# Design review: a minibinder against a FliG C-terminal domain protein

The target is the flagellar motor switch protein FliG C-terminal domain-containing protein from Neoasaia chiangmaiensis.

Target sequence, possibly a single domain of the protein: MADIFNIMENRSGEKILLSLSKTSPEETECIKGLMFTFEDLSRLRPEALTRILAQLDKDILPIALKGATKEQKNVFYRIMSDRAIRLLQDNMEALGSVRLRDVEKAKAEIVFLAKEMNENGEIELDPEENEMVIE

Starting binder sequence: SEAERREVLEAAKRLGAVLIERLGIDTYAPLWPLYREIMKEARKIVPLTPDQRRELRKAMIEHATEYRERRAQ

Here is the predicted structure of the unmutated complex.
Amino acid sequence: MADIFNIMENRSGEKILLSLSKTSPEETECIKGLMFTFEDLSRLRPEALTRILAQLDKDILPIALKGATKEQKNVFYRIMSDRAIRLLQDNMEALGSVRLRDVEKAKAEIVFLAKEMNENGEIELDPEENEMVIE
Amino acid sequence: SEAERREVLEAAKRLGAVLIERLGIDTYAPLWPLYREIMKEARKIVPLTPDQRRELRKAMIEHATEYRERRAQ
């Protein structure tokens, strides 16, 4: 069996760097316009958000919501049962003080997962994406 | 195989760490295009499981965080 570790590191690293370094200004602006942030979760369809939470590590959401506003929390509450909400609130309280870096990591994981699920076709990030009208 | 998938996962984590350092990635948004390219390369060998993909994402986030902290000193 080939040494997969060496093959990936030597071959793939150079290819990836080349791909990323060739990004044009127009392509960069397109990427920035398509960047999805934690705050954008409020714009997702309930079905998409539900699917994201179903795949998410159970420990992540309580951490991500530490220090969140009521509006930010309600984005998630709207798709959760009353029992799930109580459990989430209990878990957030049980965490006590958390480091800001841990909250940021948790938010990043949720966004990361959402982007991967969108690329795999499991969810849509924008409920108002172009709709084709075909006769 | 499971052994092959584990080997690819470890290689992907190491590649991610190297590229985070070389590209100077100290925030989380730029990790997505990097992760995407790494996953494209990994799939050429073997597709990772959802749990293994989660491990890779967490490892990359952690490395970028550690890199940011080293640079902030």

All structures and binding outcomes described here come from computation, and none has been measured.

## Round 1: Y28H and L31F

With Y28H and L31F, the modelled complex seems more loosely bound than the starting design, which remains the reference. On binder helix 2, Tyr28 rests against the target's Glu104 and Ala108, and Leu31 meets the target's Phe112. The variant cannot be placed reliably, so its contacts are unknown. Histidine may cover too little surface, or phenylalanine may crowd its neighbours, but the two effects cannot be separated.

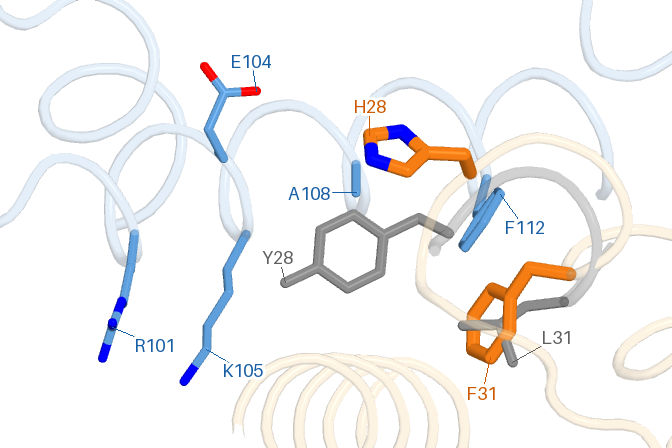
Y28H and L31F near target Glu104, Ala108 and Phe112, with old side chains in gray, new ones in orange and target residues in blue. Each close-up shows one of several predicted models, with close polar atoms joined by dashes; the text goes by what most predictions agree on, which may be fewer bonds.

## Round 2: W32L and E41D

The W32L and E41D variant is predicted to lose a great deal of affinity, and is dropped. In the reference, Trp32 on binder helix 2 spans target Phe112, Lys115, Glu116 and Glu119. Further along, binder Glu41 hydrogen-bonds to target Ser12, lies against Ile16 and forms a salt bridge with Lys15. No dependable binding mode emerges for the variant. Both side chains become smaller, so lost coverage and reach are plausible causes.

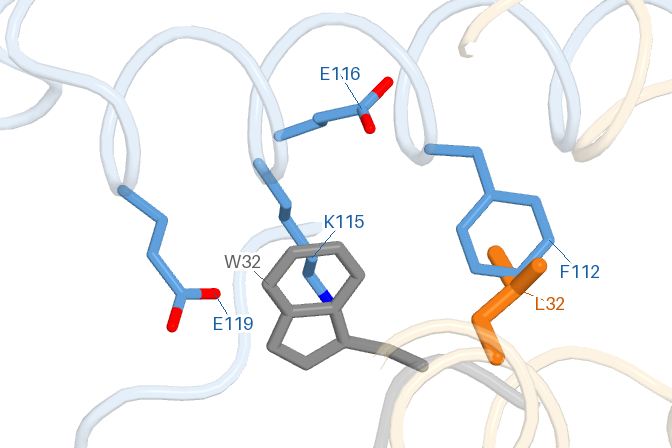
W32L beside target Phe112, Lys115, Glu116 and Glu119, with the variant laid onto the reference pose.

## Round 3: A12T and R36V

The A12T and R36V variant is expected to bind the target worse, so the reference stands. Ala12 on binder helix 1 only grazes target Met8, while Arg36 on helix 2 forms a salt bridge with target Glu119. Valine cannot make that pair, and both new residues are beta-branched, which helices tend to disfavor. Either factor could matter, but the variant's position on the target is too uncertain to tell.

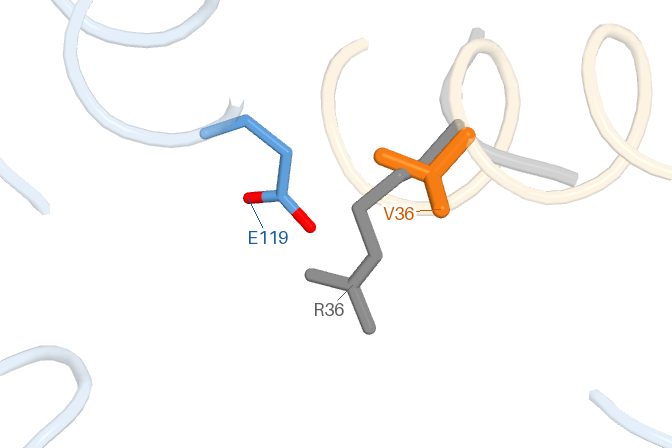
The binder's R36V replacement and target Glu119.

## Round 4: E41A

What E41A does is reduce predicted binding, and glutamate stays. Alanine has no carboxylate to offer target Ser12 or Lys15, and little side chain to lay against Ile16. Although the variant has no trustworthy pose, this single replacement suggests that binder Glu41 contributes in its own right, perhaps because its carbon stem and polar tip suit this mixed surface.

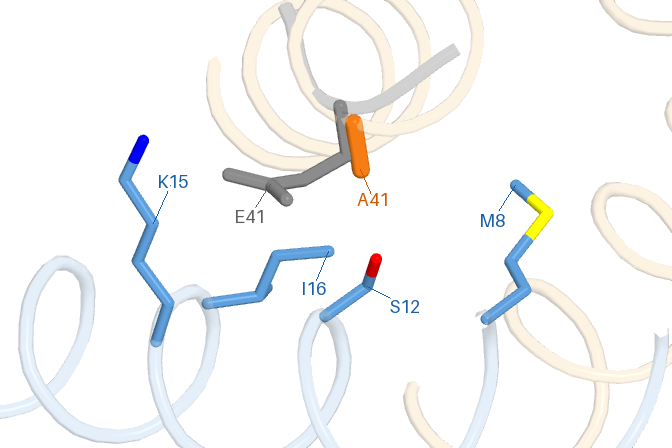
E41A with target Met8, Ser12, Lys15 and Ile16.

## Round 5: R36Y

With R36Y, the computed complex seems more loosely bound, and the replacement is set aside. Tyrosine is large, but lacks the positive charge with which binder Arg36 engages target Glu119. The new contacts cannot be read with confidence. Since valine in round 3 is also uncharged, loss of the salt bridge is a reasonable inference for both results.

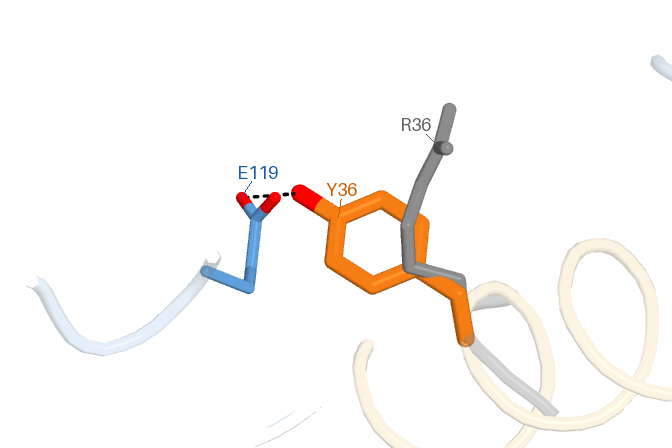
The binder's R36Y replacement alongside target Glu119.

## Round 6: A29D, D51E and K58M

The A29D, D51E and K58M variant is predicted to gain affinity, and becomes the reference. On binder helix 2, Ala29 brushes target Met35, whereas Asp29 lightly touches target Leu34 and Lys115. On helix 3, Lys58 makes only marginal contact with target Glu109, while Met58 settles against it. Binder position 51 has no lasting contact in either form.

Methionine may supply useful packing along the glutamate's carbon stem, and aspartate may benefit from the nearby lysine's charge. None of the three replacements is tested alone, so the credit belongs to the set.

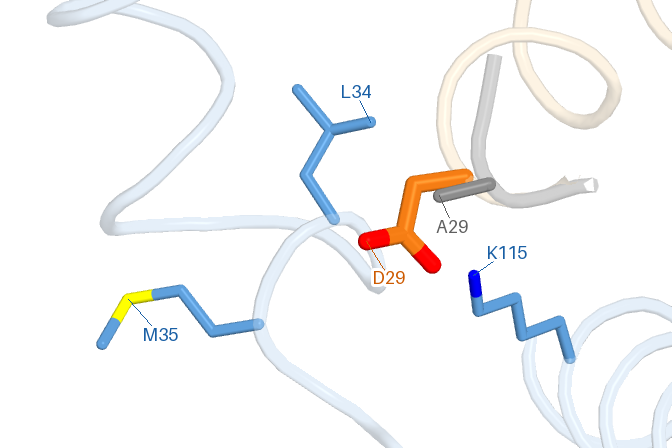
A29D with target Leu34, Met35 and Lys115.

## Round 7: V18E

The V18E variant binds the target better in the prediction, and is carried forward. Val18 on binder helix 1 skims target Glu9, while Glu18 has no persistent target contact. Elsewhere, binder Arg14 gains a salt bridge with target Glu9, a pairing also seen in the starting design, and binder Glu37 loses its packing against target Leu20.

The benefit appears indirect. Glutamate generally suits an exposed helix better than valine and might help position Arg14, but the contacts do not establish this.

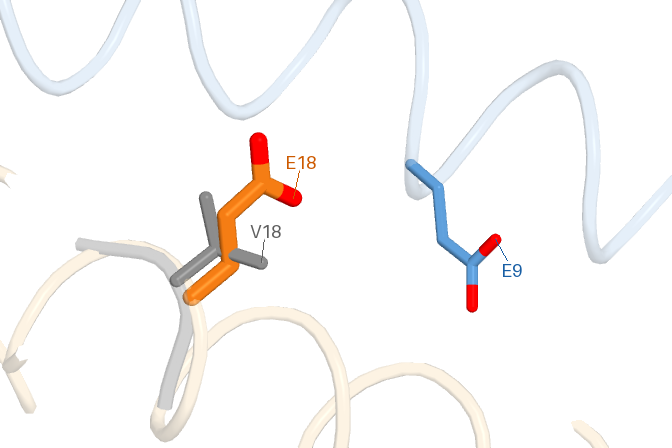
The binder's V18E replacement and target Glu9.

## Round 8: I61A

The effect of I61A is to reduce predicted binding sharply, and it is not kept. Ile61 on binder helix 3 nestles among target Lys105, Ala108, Glu109 and Phe112, where small and aromatic side chains join the stems of charged ones to form a nonpolar patch. With alanine, the binder finds no convincing placement. Removing so much hydrocarbon probably leaves a gap at a central anchor.

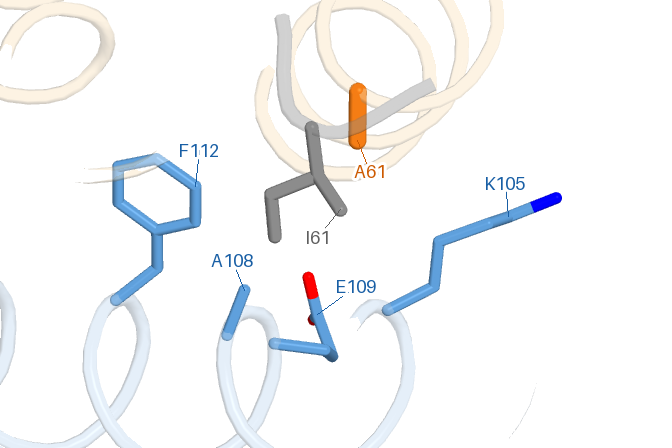
I61A among target Lys105, Ala108, Glu109 and Phe112.

## Round 9: R57W

With R57W, the modelled complex seems far more loosely bound, so the reference is unchanged. Arg57 on binder helix 3 forms salt bridges with target Glu109 and Glu116 while lying across Phe112 and Leu113. Tryptophan retains only the Phe112 contact. This site appears to need what arginine combines: a flexible stem for the hydrophobic residues and a positive tip for the flanking acids.

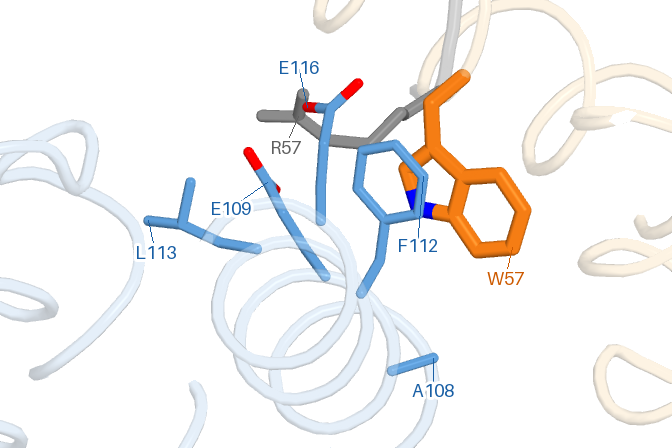
R57W with target Glu109, Phe112, Leu113 and Glu116.

## Round 10: L34R and Y35S

The L34R and Y35S variant is expected to lose affinity, and is discarded. On binder helix 2, Leu34 has glancing contact with target Ile16 and Leu20, whereas Arg34 hydrogen-bonds to the Leu20 backbone and meets target Thr23. Binder Tyr35 packs against target Phe112 and Glu116 and hydrogen-bonds to the latter, but Ser35 scarcely reaches Phe112.

The binder also shifts. Its Leu19 leaves target Gly13 and Ile16 for Leu20, its Leu23 moves from target Leu17 to Ser21, and its Glu37 picks up target Leu20. The new contacts apparently do not make up for the original packing, though either replacement could drive the movement.

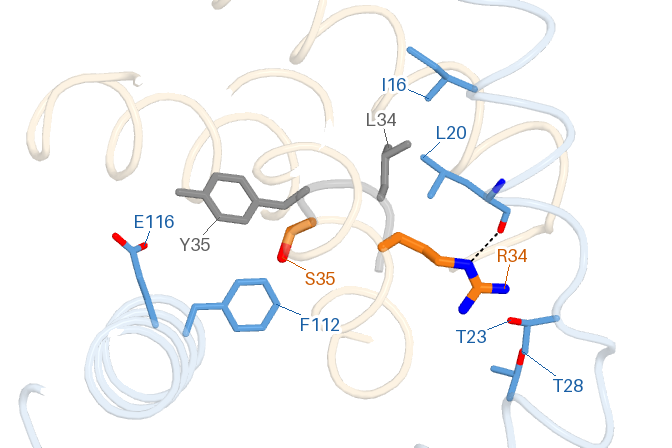
L34R and Y35S with target Ile16, Leu20, Thr23, Phe112 and Glu116.

## Round 11: E66L

The E66L variant is computed to bind the target about the same, and is not adopted. Neither glutamate nor leucine at this position on binder helix 3 holds a contact with the target, which probably explains the tolerance. Binder Glu37 regains its packing against target Leu20 with no evident benefit.

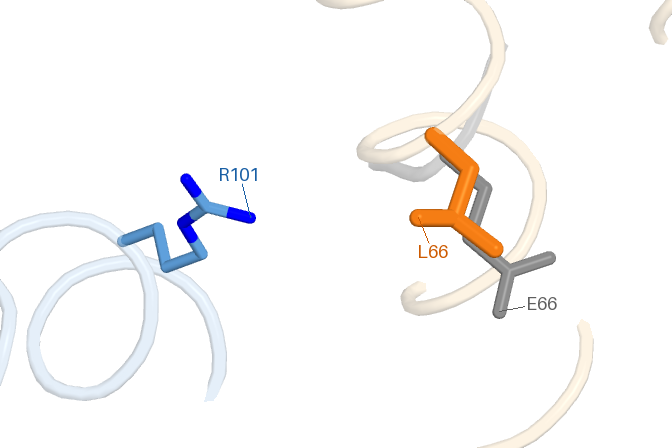
The binder's E66L replacement and target Arg101.

## Round 12: R36K, E37Y and I45L

Together, R36K, E37Y and I45L greatly reduce predicted binding, and none is retained. All lie on binder helix 2, and their own contacts change little. Lys36 preserves the salt bridge with target Glu119, Tyr37 meets target Ile16 as glutamate does, and Leu45 rests on target Ile4, where Ile45 only brushes Ile4 and Met8.

The visible loss is at binder Glu41, which gives up its hydrogen bond and packing with target Ser12 and its salt bridge with Lys15. Disturbing this neighbour may account for part of the drop, in keeping with round 4, but the responsible replacement is unknown.

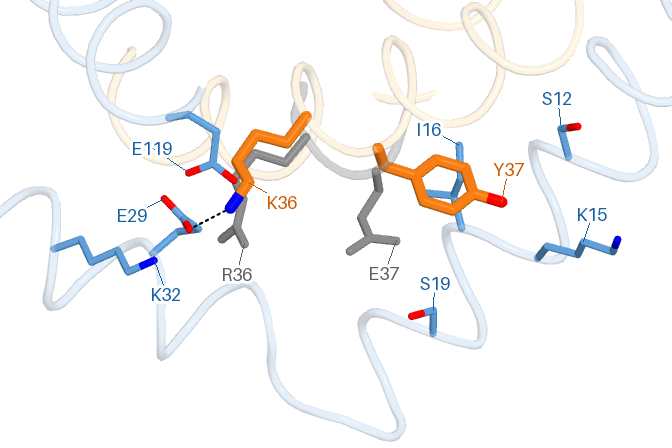
E37Y and R36K with target Ser12, Lys15, Ile16 and Glu119.

## Round 13: P33N and E66R

With P33N and E66R, the predicted complex seems more tightly bound, and both enter the reference. Pro33 on binder helix 2 grazes target Leu20, and Asn33 extends that light contact to target Ile31 and Leu34. Binder position 66 still has no stable partner.

On helix 1, binder Glu7 gains packing against target Ile4 and binder Leu15 against target Met8, although binder Glu18 now approaches the like-charged target Glu9. Contacts lapse between binder Leu19 and target Gly13 and between binder Tyr35 and target Phe112, as does the salt bridge from binder Glu41 to target Lys15. Removing a proline may let helix 2 relax and the bundle seat better, but a contribution from Arg66 cannot be excluded.

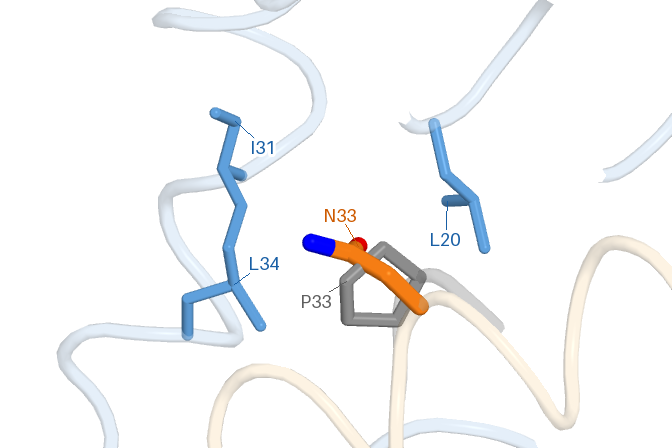
P33N with target Leu20, Ile31 and Leu34.

## Round 14: I45V and I61V

The I45V and I61V variant is predicted to lose much affinity, so both isoleucines stay. Binder Ile45 lies against target Met8, while Val45 keeps no regular contact. Binder Val61 still meets target Lys105, Ala108 and Phe112, but no longer Glu109. Helix 1 also loses packing against target Ile4, Phe5 and Met8, although binder Glu41 gains contact with target Lys15.

Each replacement removes just one carbon, which suggests a close fit at one or both sites. Round 8 makes position 61 a suspect without clearing position 45.

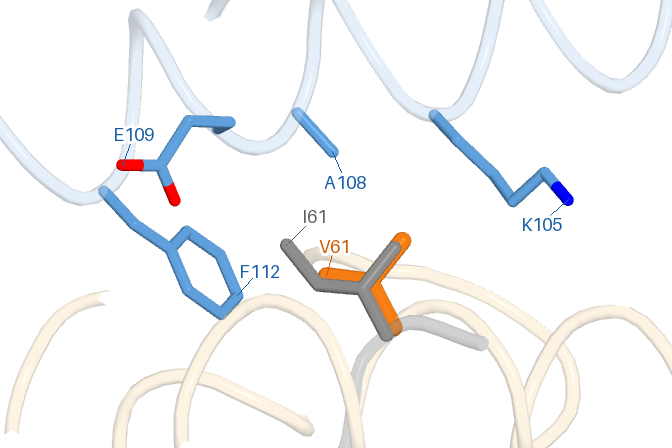
I61V among target Lys105, Ala108, Glu109 and Phe112.

## Round 15: K44E

The K44E variant is expected to bind about as well as the reference, which keeps its lysine. Lys44 on binder helix 2 sits near the similarly charged target Lys15. Glu44 turns that encounter into a salt bridge, and binder Glu41 also pairs with Lys15 again. These contacts look favorable but do not explain the flat outcome. Exposed ion pairs may earn little here because water competes for the charges.

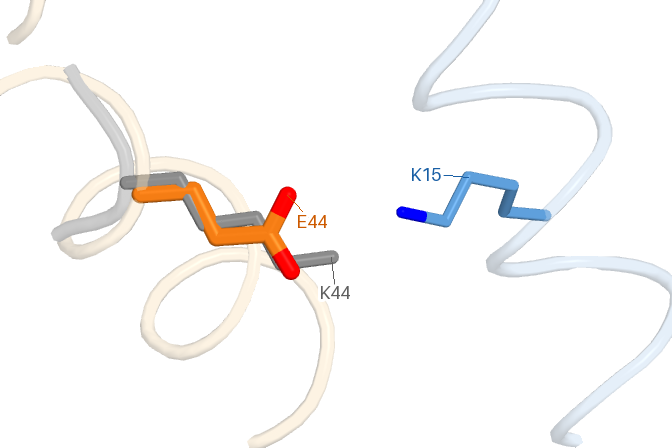
The binder's K44E replacement and target Lys15.

## Round 16: Y28F, R53L and R68L

What Y28F, R53L and R68L do is reduce modelled binding severely, and they are rejected. Binder Tyr28 covers target Glu104, Ala108 and Phe112. On binder helix 3, Arg53 pairs with target Glu116 and Arg68 with target Glu104. The variant removes a hydroxyl and two positive charges, and its docking is unresolved. Lost charge complementarity along this acidic target helix is a likely cause, though the hydroxyl could matter too.

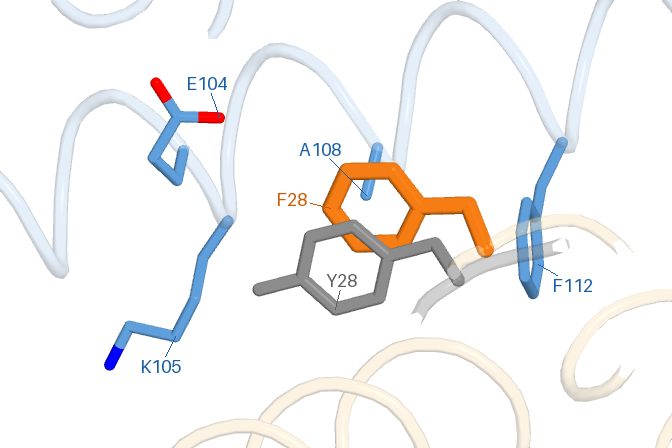
Y28F with target Glu104, Lys105, Ala108 and Phe112.

## Round 17: R22K

With R22K, the computed complex seems just as tightly bound, and the reference keeps arginine. Either side chain at this position on binder helix 1 makes only faint contact with target Leu17. A peripheral replacement that preserves charge presumably changes little that the target encounters.

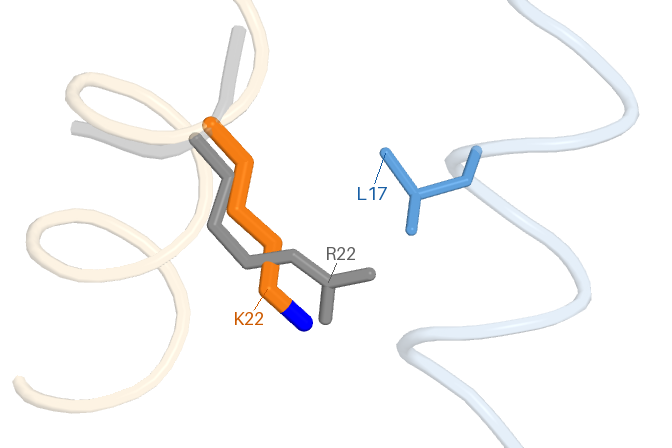
The binder's R22K replacement and target Leu17.

## The resulting design

The best design is the reference from round 13, carrying V18E, A29D, P33N, D51E, K58M and E66R. Its predicted binding is far better than that of the starting design, and its interface is modelled with confidence.

Final binder sequence: SEAERREVLEAAKRLGAELIERLGIDTYDPLWNLYREIMKEARKIVPLTPEQRRELRMAMIEHATRYRERRAQ

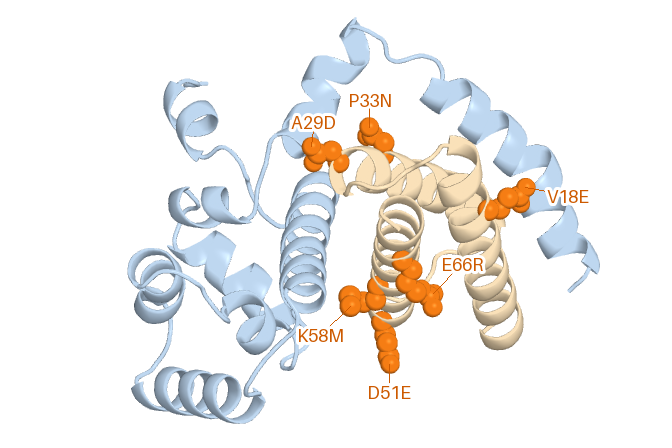
The whole final complex, with the target in pale blue, the binder in pale orange and side chains that differ from the start as orange spheres.

## What this target wants from a binder

The predictions favor close hydrophobic packing around target Ala108 and Phe112, bordered by positive charges. The clearest evidence is for a full-sized aliphatic side chain at binder position 61, arginine at 57 between target Glu109 and Glu116, and arginine at 36 facing target Glu119. Binder Tyr28, Leu31, Trp32, Tyr35, Arg53 and Arg68 also appear worth preserving, although they are tested only in combinations.

Along the target's N-terminal region, the predictions favor glutamate at binder position 41. Its contacts with target Ser12 and Ile16 may matter more than the Lys15 salt bridge, which the best design lacks. Binder Ala11, Leu15, Leu19, Leu23 and Ile45 provide nonpolar cover for target Phe5, Met8, Ile16 and Leu17, though their individual contributions are untested.

The predictions argue against shrinking the packed side chains or exchanging salt-bridging arginines for uncharged residues. An added ion pair is no guarantee of improvement either. The computed gains all come from replacements at the rim of the interface or away from it, with the central residues left in place.